The target is a YCII-related domain-containing protein from Actinomycetes.

Target sequence: MGKYMVVYTGLPGQDEDPAEVRAAWERWFQELGAAVTDPGDVFTAGRTVATDGSSSDGTRTKLTGYTMLEADDLDAAVAMAAKCPGLANAAIEVYASVPLDSL

Starting minibinder sequence: SAEREELLRQAREAEARAYRRMREAGYDGHLLALAEQMYIWRKFGGKPVEDLSDDQLRALRKFYEFLA

Structure prediction before any mutation:
């Protein structure tokens, strides 16, 4: 079992029925069940801090949120993510975490 | 019951207002749906909406009202 981060990069602009979108996300989270260890957060704003410490509005990566999963391996986490309804708008990324709490 | 059905209707109406507000701000419906599931998971243990108690539905309505 390992810890994995699913990172959302979706953007607005789709003509989808809000009720159908809501139902798809509810179903996906129900299917994940106990594999969700932290449902995560959504992001509304961001700024970039440059290497010289200066800052500017906006972000290069446009991350919109994350969710933490427990899965047997990276392939299993990817299979879970492949069912995410957010893929209709943009790709999502799956990262393997170093299991620091268990070292 | 009639009270529960009215509460569900009010929550759905608040959800519709929140969706409209978020679309006006440039967010898509997927972002709101995701935030809703995160809220339900954190506060209620990840139940479907039809399984929420009346008090939990009142809390969900307030979540949408905050976003609207």
């Amino acid at each position: 079992m390992g810890k994995y981060m699913v990172v959302y990069t979706g953007l607005p602009g789709q003509d989808e029925d809000p009720a159908e979108v809501r139902a798809a996300w509810e179903r996906w989270f129900q299917e994940l069940g106990a594999a969700v260890t932290d449902p995560g957060d959504v992001f509304t704003a961001g700024r970039t801090v440059a290497t010289d410490g200066s800052s500017s509005d906006g972000t290069r990566t446009k991350l919109t949120g994350y969710t933490m999963l427990e899965a047997d391996d990276l392939d299993a986490a990817v299979a879970m993510a492949a069912k995410c309804p957010g893929l209709a708008n943009a790709a999502i990324e799956v990262y393997a975490s170093v299991p620091l709490d268990s070292l | 019951s009639a009270e529960r059905e009215e509460l569900l209707r009010q929550a759905r109406e608040a959800e519709a207002r929140a969706y409209r507000r978020m679309r006006e701000a440039g967010y898509d419906g997927h972002l709101l749906a995701l935030a809703e599931q995160m809220y339900i998971w954190r506060k209620f243990g990840g139940k479907p909406v039809e399984d929420l108690s009346d008090d939990q539905l009142r809390a969900l309505r307030k979540f949408y009202e905050f976003l609207a």

All structures and effects described here are computational predictions, and none has been confirmed by experiment.

The first variant, A16→E/A33→I, ranks worse than the starting design. Binder position 16, in helix 1, makes no steady contact as either residue. In helix 2, A33 rests against the target's V21 and W25, and isoleucine extends that contact to P18 and R22, while the binder's E15 stops packing against R22. The loss cannot be assigned to either mutation from this variant alone.

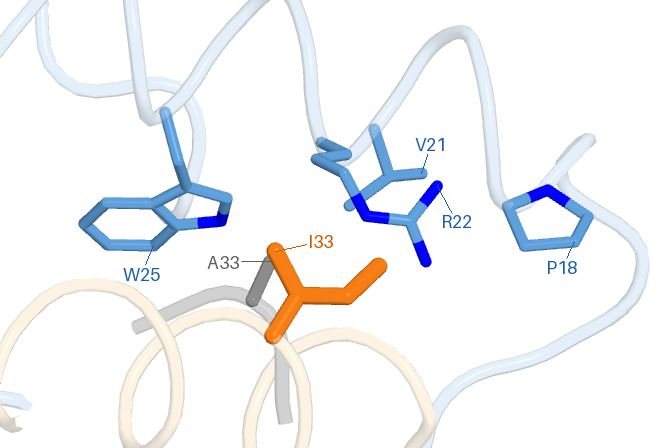
A33→I beside target P18, V21, R22 and W25, with the old side chain in gray, the new one in orange and target residues in blue. The close-ups each come from a single predicted structure, whose polar contacts are dashed; some don't hold up in repeat predictions, and the text doesn't count them.

On its own, A33→I is also disfavored by the calculation. Isoleucine keeps the target's V21 and W25 and adds R22. A larger hydrophobic side chain looks suited to this surface, so the contacts do not explain the result. The starting design remains the running best.

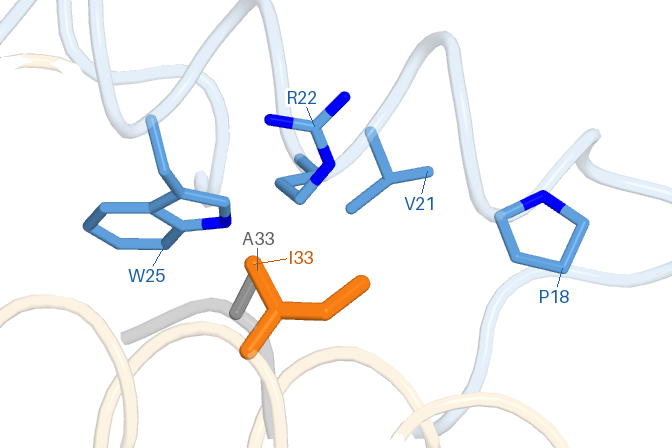
A33→I with target P18, V21, R22 and W25.

L31→S/M38→W is a large predicted loss. In the running best, both helix 2 residues touch the target's V42, and M38 also lies along P39, G40 and D41. The variant cannot be placed reliably on the target. Serine may remove needed hydrophobic contact, tryptophan may be too bulky for the loop, or both.

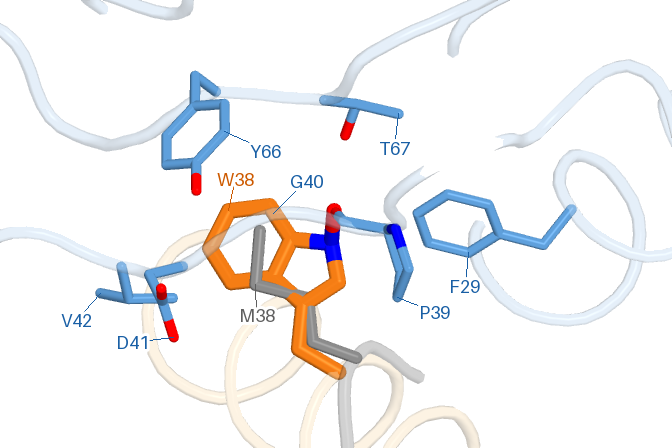
M38→W near target F29, P39 to V42, Y66 and T67.

A35→D is expected to reduce affinity. This helix 2 alanine sits against the target's V42, which aspartate only grazes. A charged group is probably a poor neighbor for the nonpolar valine.

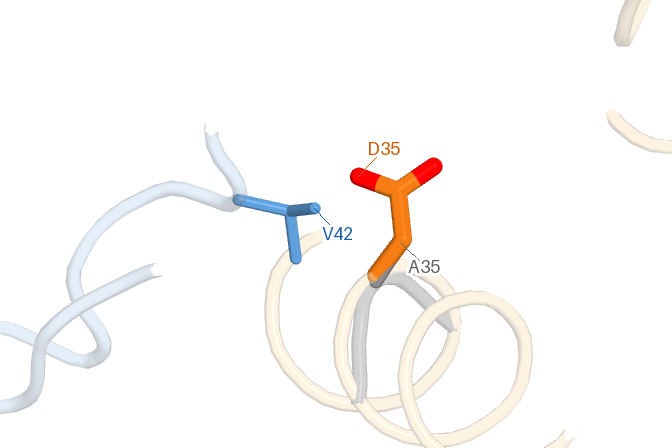
A35→D next to target V42.

Y19→V/G46→E/P48→Q ranks about level with the running best and is not kept. In helix 1, valine preserves tyrosine's contact with the target's P18. In the loop after helix 2, E46 touches target G33 and gives up glycine's backbone hydrogen bond to Q30, but the binder's K47 now makes one. Q48 adds target E26 to proline's contact with Q30. These positions seem tolerant, although opposing effects could be cancelling.

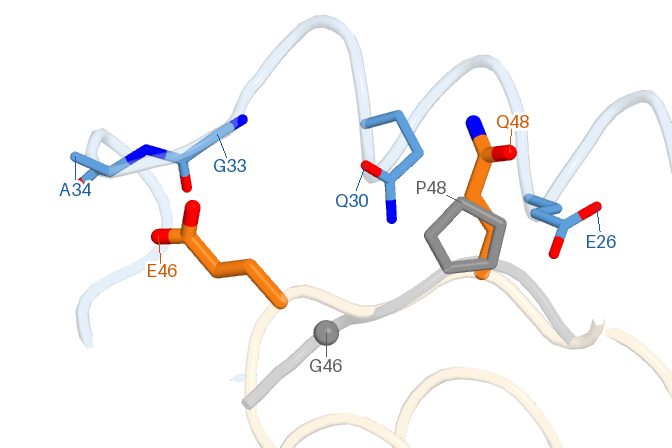
P48→Q and G46→E with target E26, Q30, G33 and A34.

The calculation strongly disfavors L34→F/P48→V. The binder's L34, in helix 2, fits among target Y8, W25, F29 and V42, while P48 touches only Q30. No dependable complex is predicted for the variant. Crowding by phenylalanine is plausible, but the pair does not isolate it.

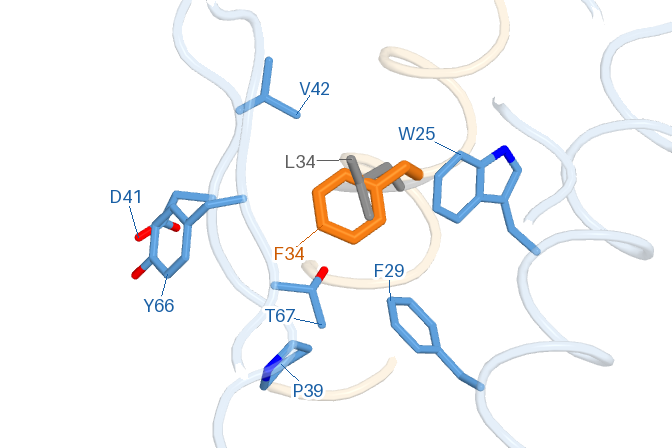
L34→F among target W25, F29, P39, D41, V42, Y66 and T67.

A33→I/M38→S/P48→L ranks better and becomes the running best. I33 again meets target V21, R22 and W25. Serine trades methionine's broad contact with the target loop for contact with P39 and a hydrogen bond to the G40 backbone. L48 lies against both E26 and Q30.

Elsewhere, the binder's Y19 gains a hydrogen bond to the backbone of target E16, and R23 to those of P12 and G13. The repulsion between binder E50 and target E26 disappears, as do H30's hydrogen bond to target N89 and Q37's contact with target W25. Since A33→I was a loss alone, the gain presumably depends on one or both of the other mutations.

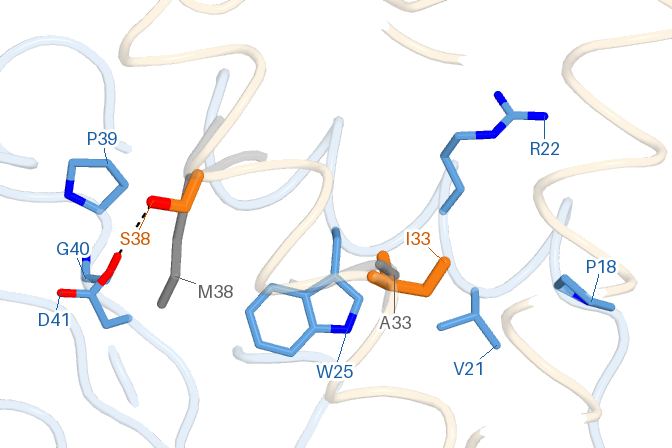
M38→S and A33→I with target P18, V21, R22, W25 and P39 to D41.

R42→W leaves the ranking essentially unchanged and is not carried forward. This helix 2 arginine forms salt bridges with the target's D38 and D41 and a hydrogen bond to the G40 backbone. Tryptophan instead lies against D38 and P39, and the binder's Y27 loses its packing against target T44. The salt bridges appear replaceable, perhaps because the ring's contacts compensate.

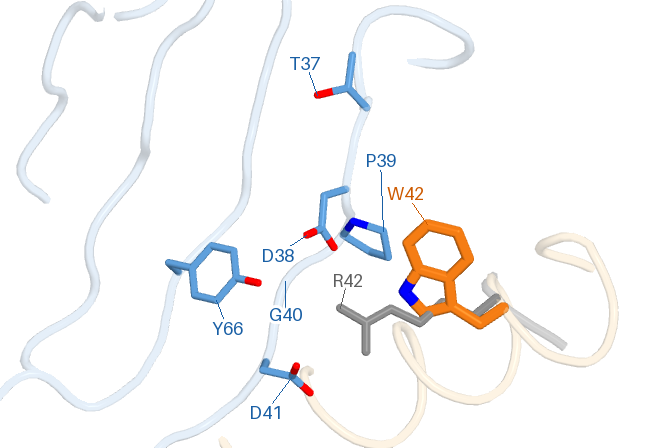
R42→W with target T37 to D41 and Y66.

I33→D/W41→R is expected to be a much weaker binder. D33 keeps isoleucine's neighbors but puts a charge against target V21 and W25. Further along helix 2, R41 retains tryptophan's contacts with target F29, V36 and P39 and adds hydrogen bonds to the F29 and G33 backbones. The binder's Y19 and R23 lose their bonds to target E16 and P12. The likely cost is placing charges on largely nonpolar surfaces, though each mutation's share is unknown.

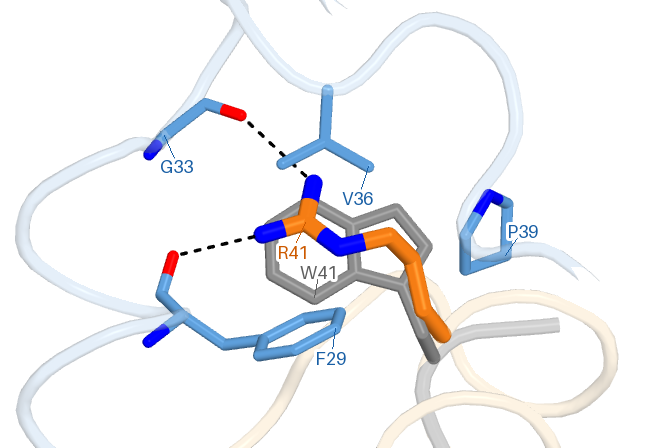
W41→R with target F29, G33, V36 and P39.

L31→A produces a large predicted loss. The binder's leucine contacts target V42 and T64, and with alanine the binding mode becomes uncertain. Alanine is probably too short to fill this space, which also fits the earlier loss in the variant carrying serine here.

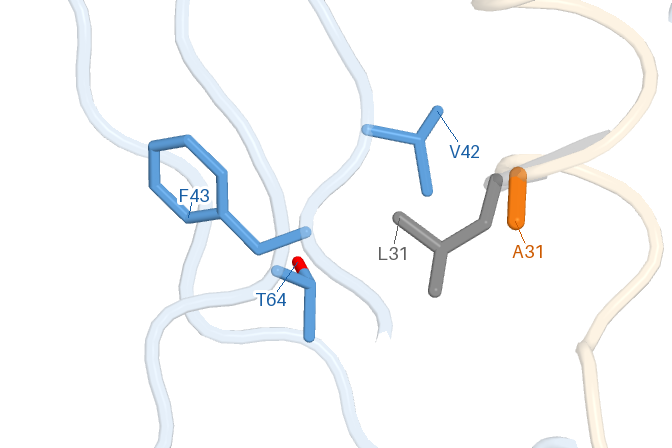
L31→A near target V42, F43 and T64.

Y27→A ranks worse. From the loop before helix 2, tyrosine rests on the target's T44 and hydrogen bonds to its backbone. Alanine loses both interactions and merely brushes target P12. The ring, the hydroxyl or both could matter.

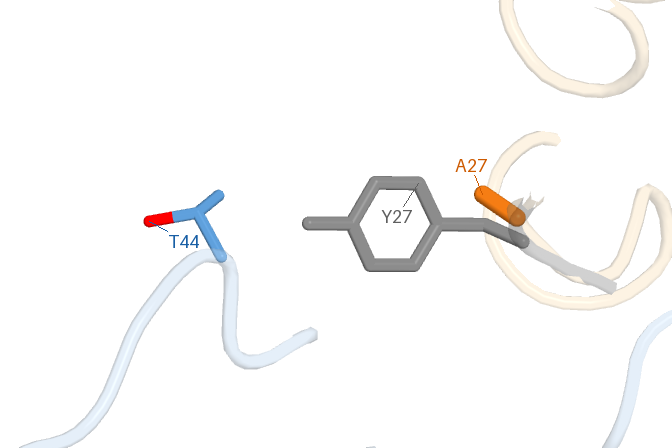
Y27→A beside target T44.

D28→N/E36→K is expected to reduce affinity sharply. The binder's loop residue D28 lies against target G10, L11 and N89 and hydrogen bonds to N89, while E36 in helix 2 forms a salt bridge with target R22. The variant has no trustworthy predicted placement. Lysine could repel R22, and asparagine changes the charge and hydrogen bonding at 28, but the two effects cannot be separated.

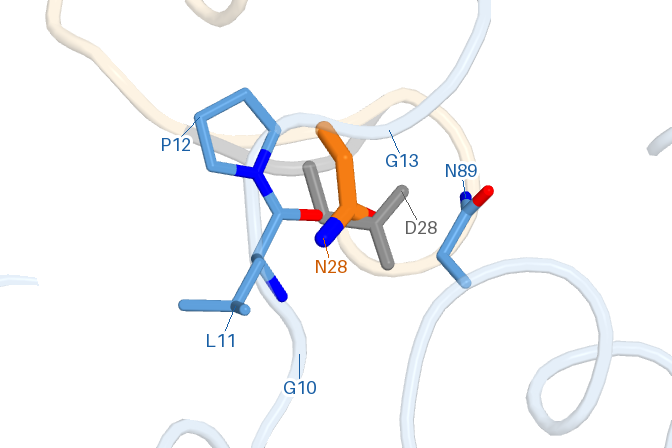
D28→N, laid onto the earlier design's pose, with target G10 to G13 and N89.

H30→I is heavily disfavored by the calculation. Near the start of helix 2, histidine hydrogen bonds to the target's E16 and W25 while nestling against V21, W25, P85 and G86. With isoleucine, the complex is no longer predicted with confidence. The site seems to need a compact ring that can also hydrogen bond.

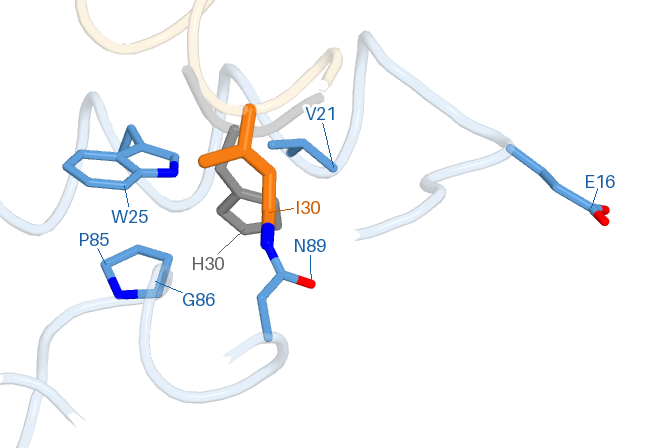
H30→I among target E16, V21, W25, P85, G86 and N89.

H30→M/I33→L/L34→M ranks far worse. All three original binder residues touch the target's W25, and the variant finds no reliable binding position. The replacements are hydrophobic, but methionine cannot reproduce histidine's hydrogen bonds. That may be enough to explain the loss, so little can be concluded about L33 or M34.

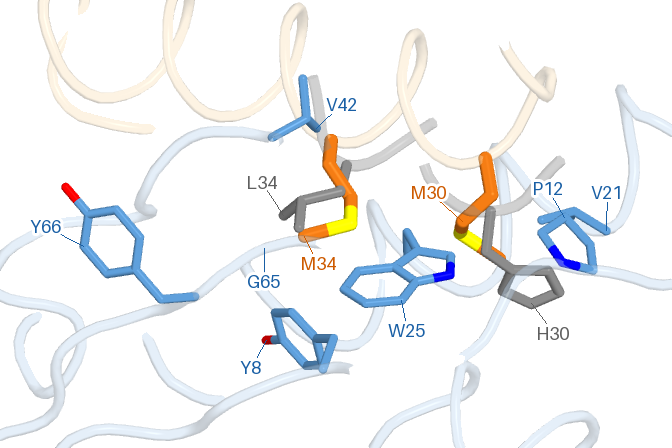
L34→M and H30→M with target Y8, P12, V21, W25, V42, G65 and Y66.

L34→F alone is expected to give a much weaker binder. Leucine's fit among target Y8, W25, F29 and V42 gives way to an uncertain complex. The pocket probably cannot accommodate a rigid aromatic ring, and this mutation could account for the earlier L34→F/P48→V result.

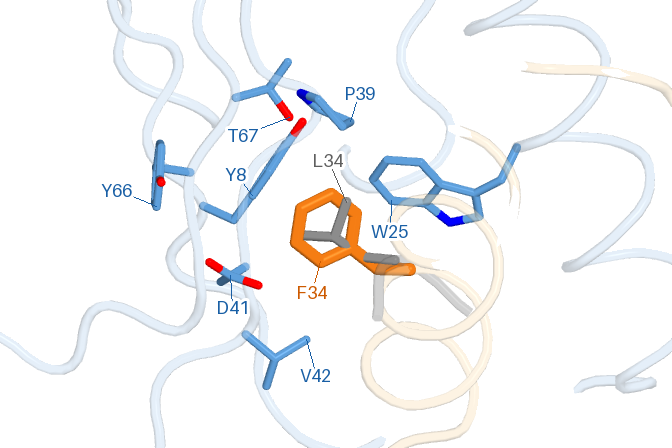
L34→F near target Y8, W25, P39, D41, V42, Y66 and T67.

R20→Y/L34→Q/E36→Y is a large predicted loss. The binder's R20, in helix 1, has no steady target contact, and the variant's own contacts cannot be read with confidence. Glutamine brings a polar amide to leucine's hydrophobic pocket, and Y36 cannot form the salt bridge with target R22. Either could contribute.

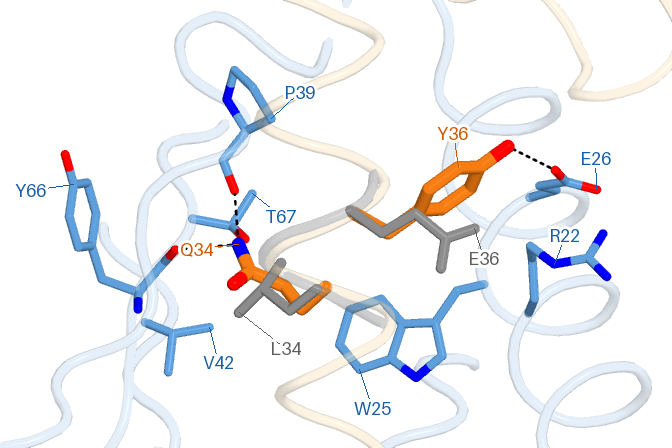
L34→Q and E36→Y with target R22, W25, E26, P39, V42, Y66 and T67.

R12→I is expected to enhance affinity and joins the running best. In helix 1, the binder's arginine sits close to the like-charged target R22. Isoleucine makes only glancing contact with R22, so the gain probably comes from relieving repulsion. The binder's W41 also picks up a contact with target T37.

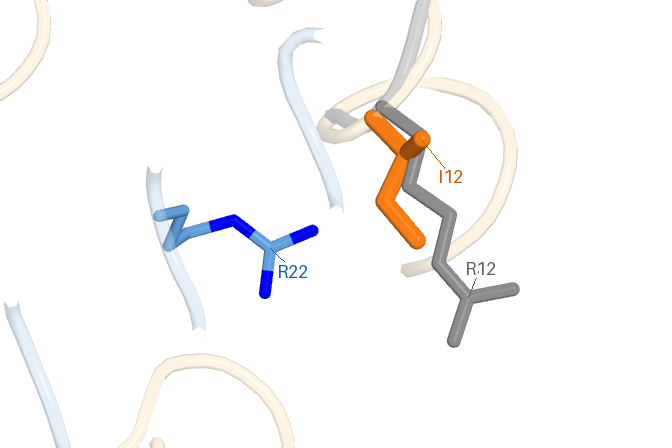
R12→I beside target R22.

Y27→F/Y64→F is favored by the calculation and is carried forward. F27 keeps the ring against target T44 without the backbone hydrogen bond, and the binder's R23 loses its bond to target P12. Position 64, in helix 3, has no steady target contact before or after. The contacts do not explain the gain, and neither mutation can be credited alone. Set beside Y27→A, the result suggests that the ring matters more than the hydroxyl.

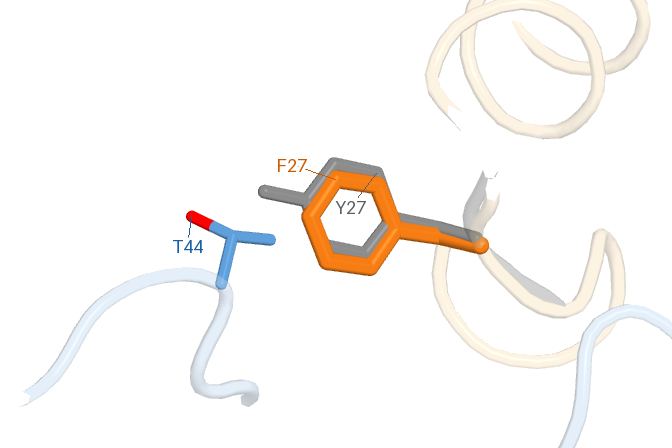
Y27→F beside target T44.

E15→I/H30→R ranks far worse than the running best. The binder's E15, in helix 1, forms a salt bridge with target R22, and H30 hydrogen bonds to target E16 and W25. The variant's position on the target is unresolved. Isoleucine cannot pair with R22, and arginine may be too long for the histidine site, consistent with the losses in the other variants that replace H30.

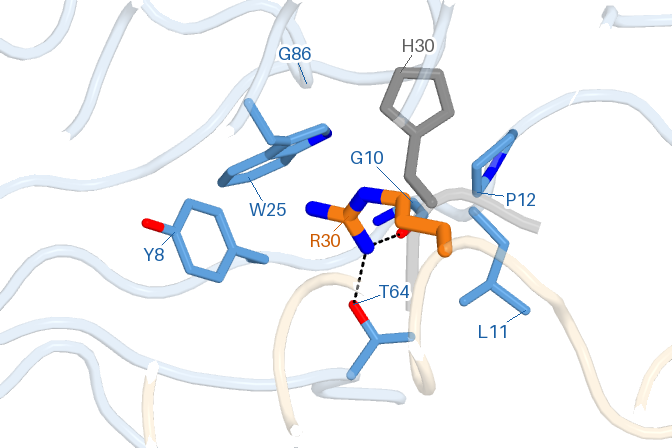
H30→R near target Y8, G10 to P12, W25, T64 and G86.

The best design overall carries R12→I/Y27→F/A33→I/M38→S/P48→L/Y64→F. It ranks far better than the start, and its interface is predicted with confidence.

Final sequence: SAEREELLRQAIEAEARAYRRMREAGFDGHLLILAEQSYIWRKFGGKLVEDLSDDQLRALRKFFEFLA

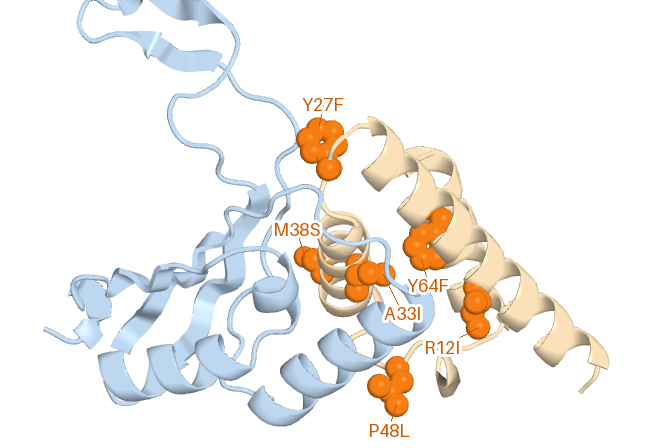
The whole final complex, with the target in pale blue, the binder in pale orange and side chains that differ from the start as orange spheres.

The predictions favor a binder whose helix 2 carries the core of the interface: histidine at 30 to hydrogen bond with target E16 and W25, leucine at 31 against V42 and T64, and leucine at 34 among Y8, F29 and V42. They disfavor isoleucine at 30, alanine at 31, phenylalanine at 34 and aspartate in place of the small, nonpolar A35.

Around that core, they favor an aromatic ring at binder position 27 against target T44, and I33, S38 and L48 as a set, though not I33 alone. Near target R22, they favor removing the positive charge at binder position 12. Binder E15, D28, E36 and W41 are safest left in place, as is an uncharged residue at 33, although the losses there all come from combined mutations. Binder positions 19, 42 and 46 appear to allow more variation.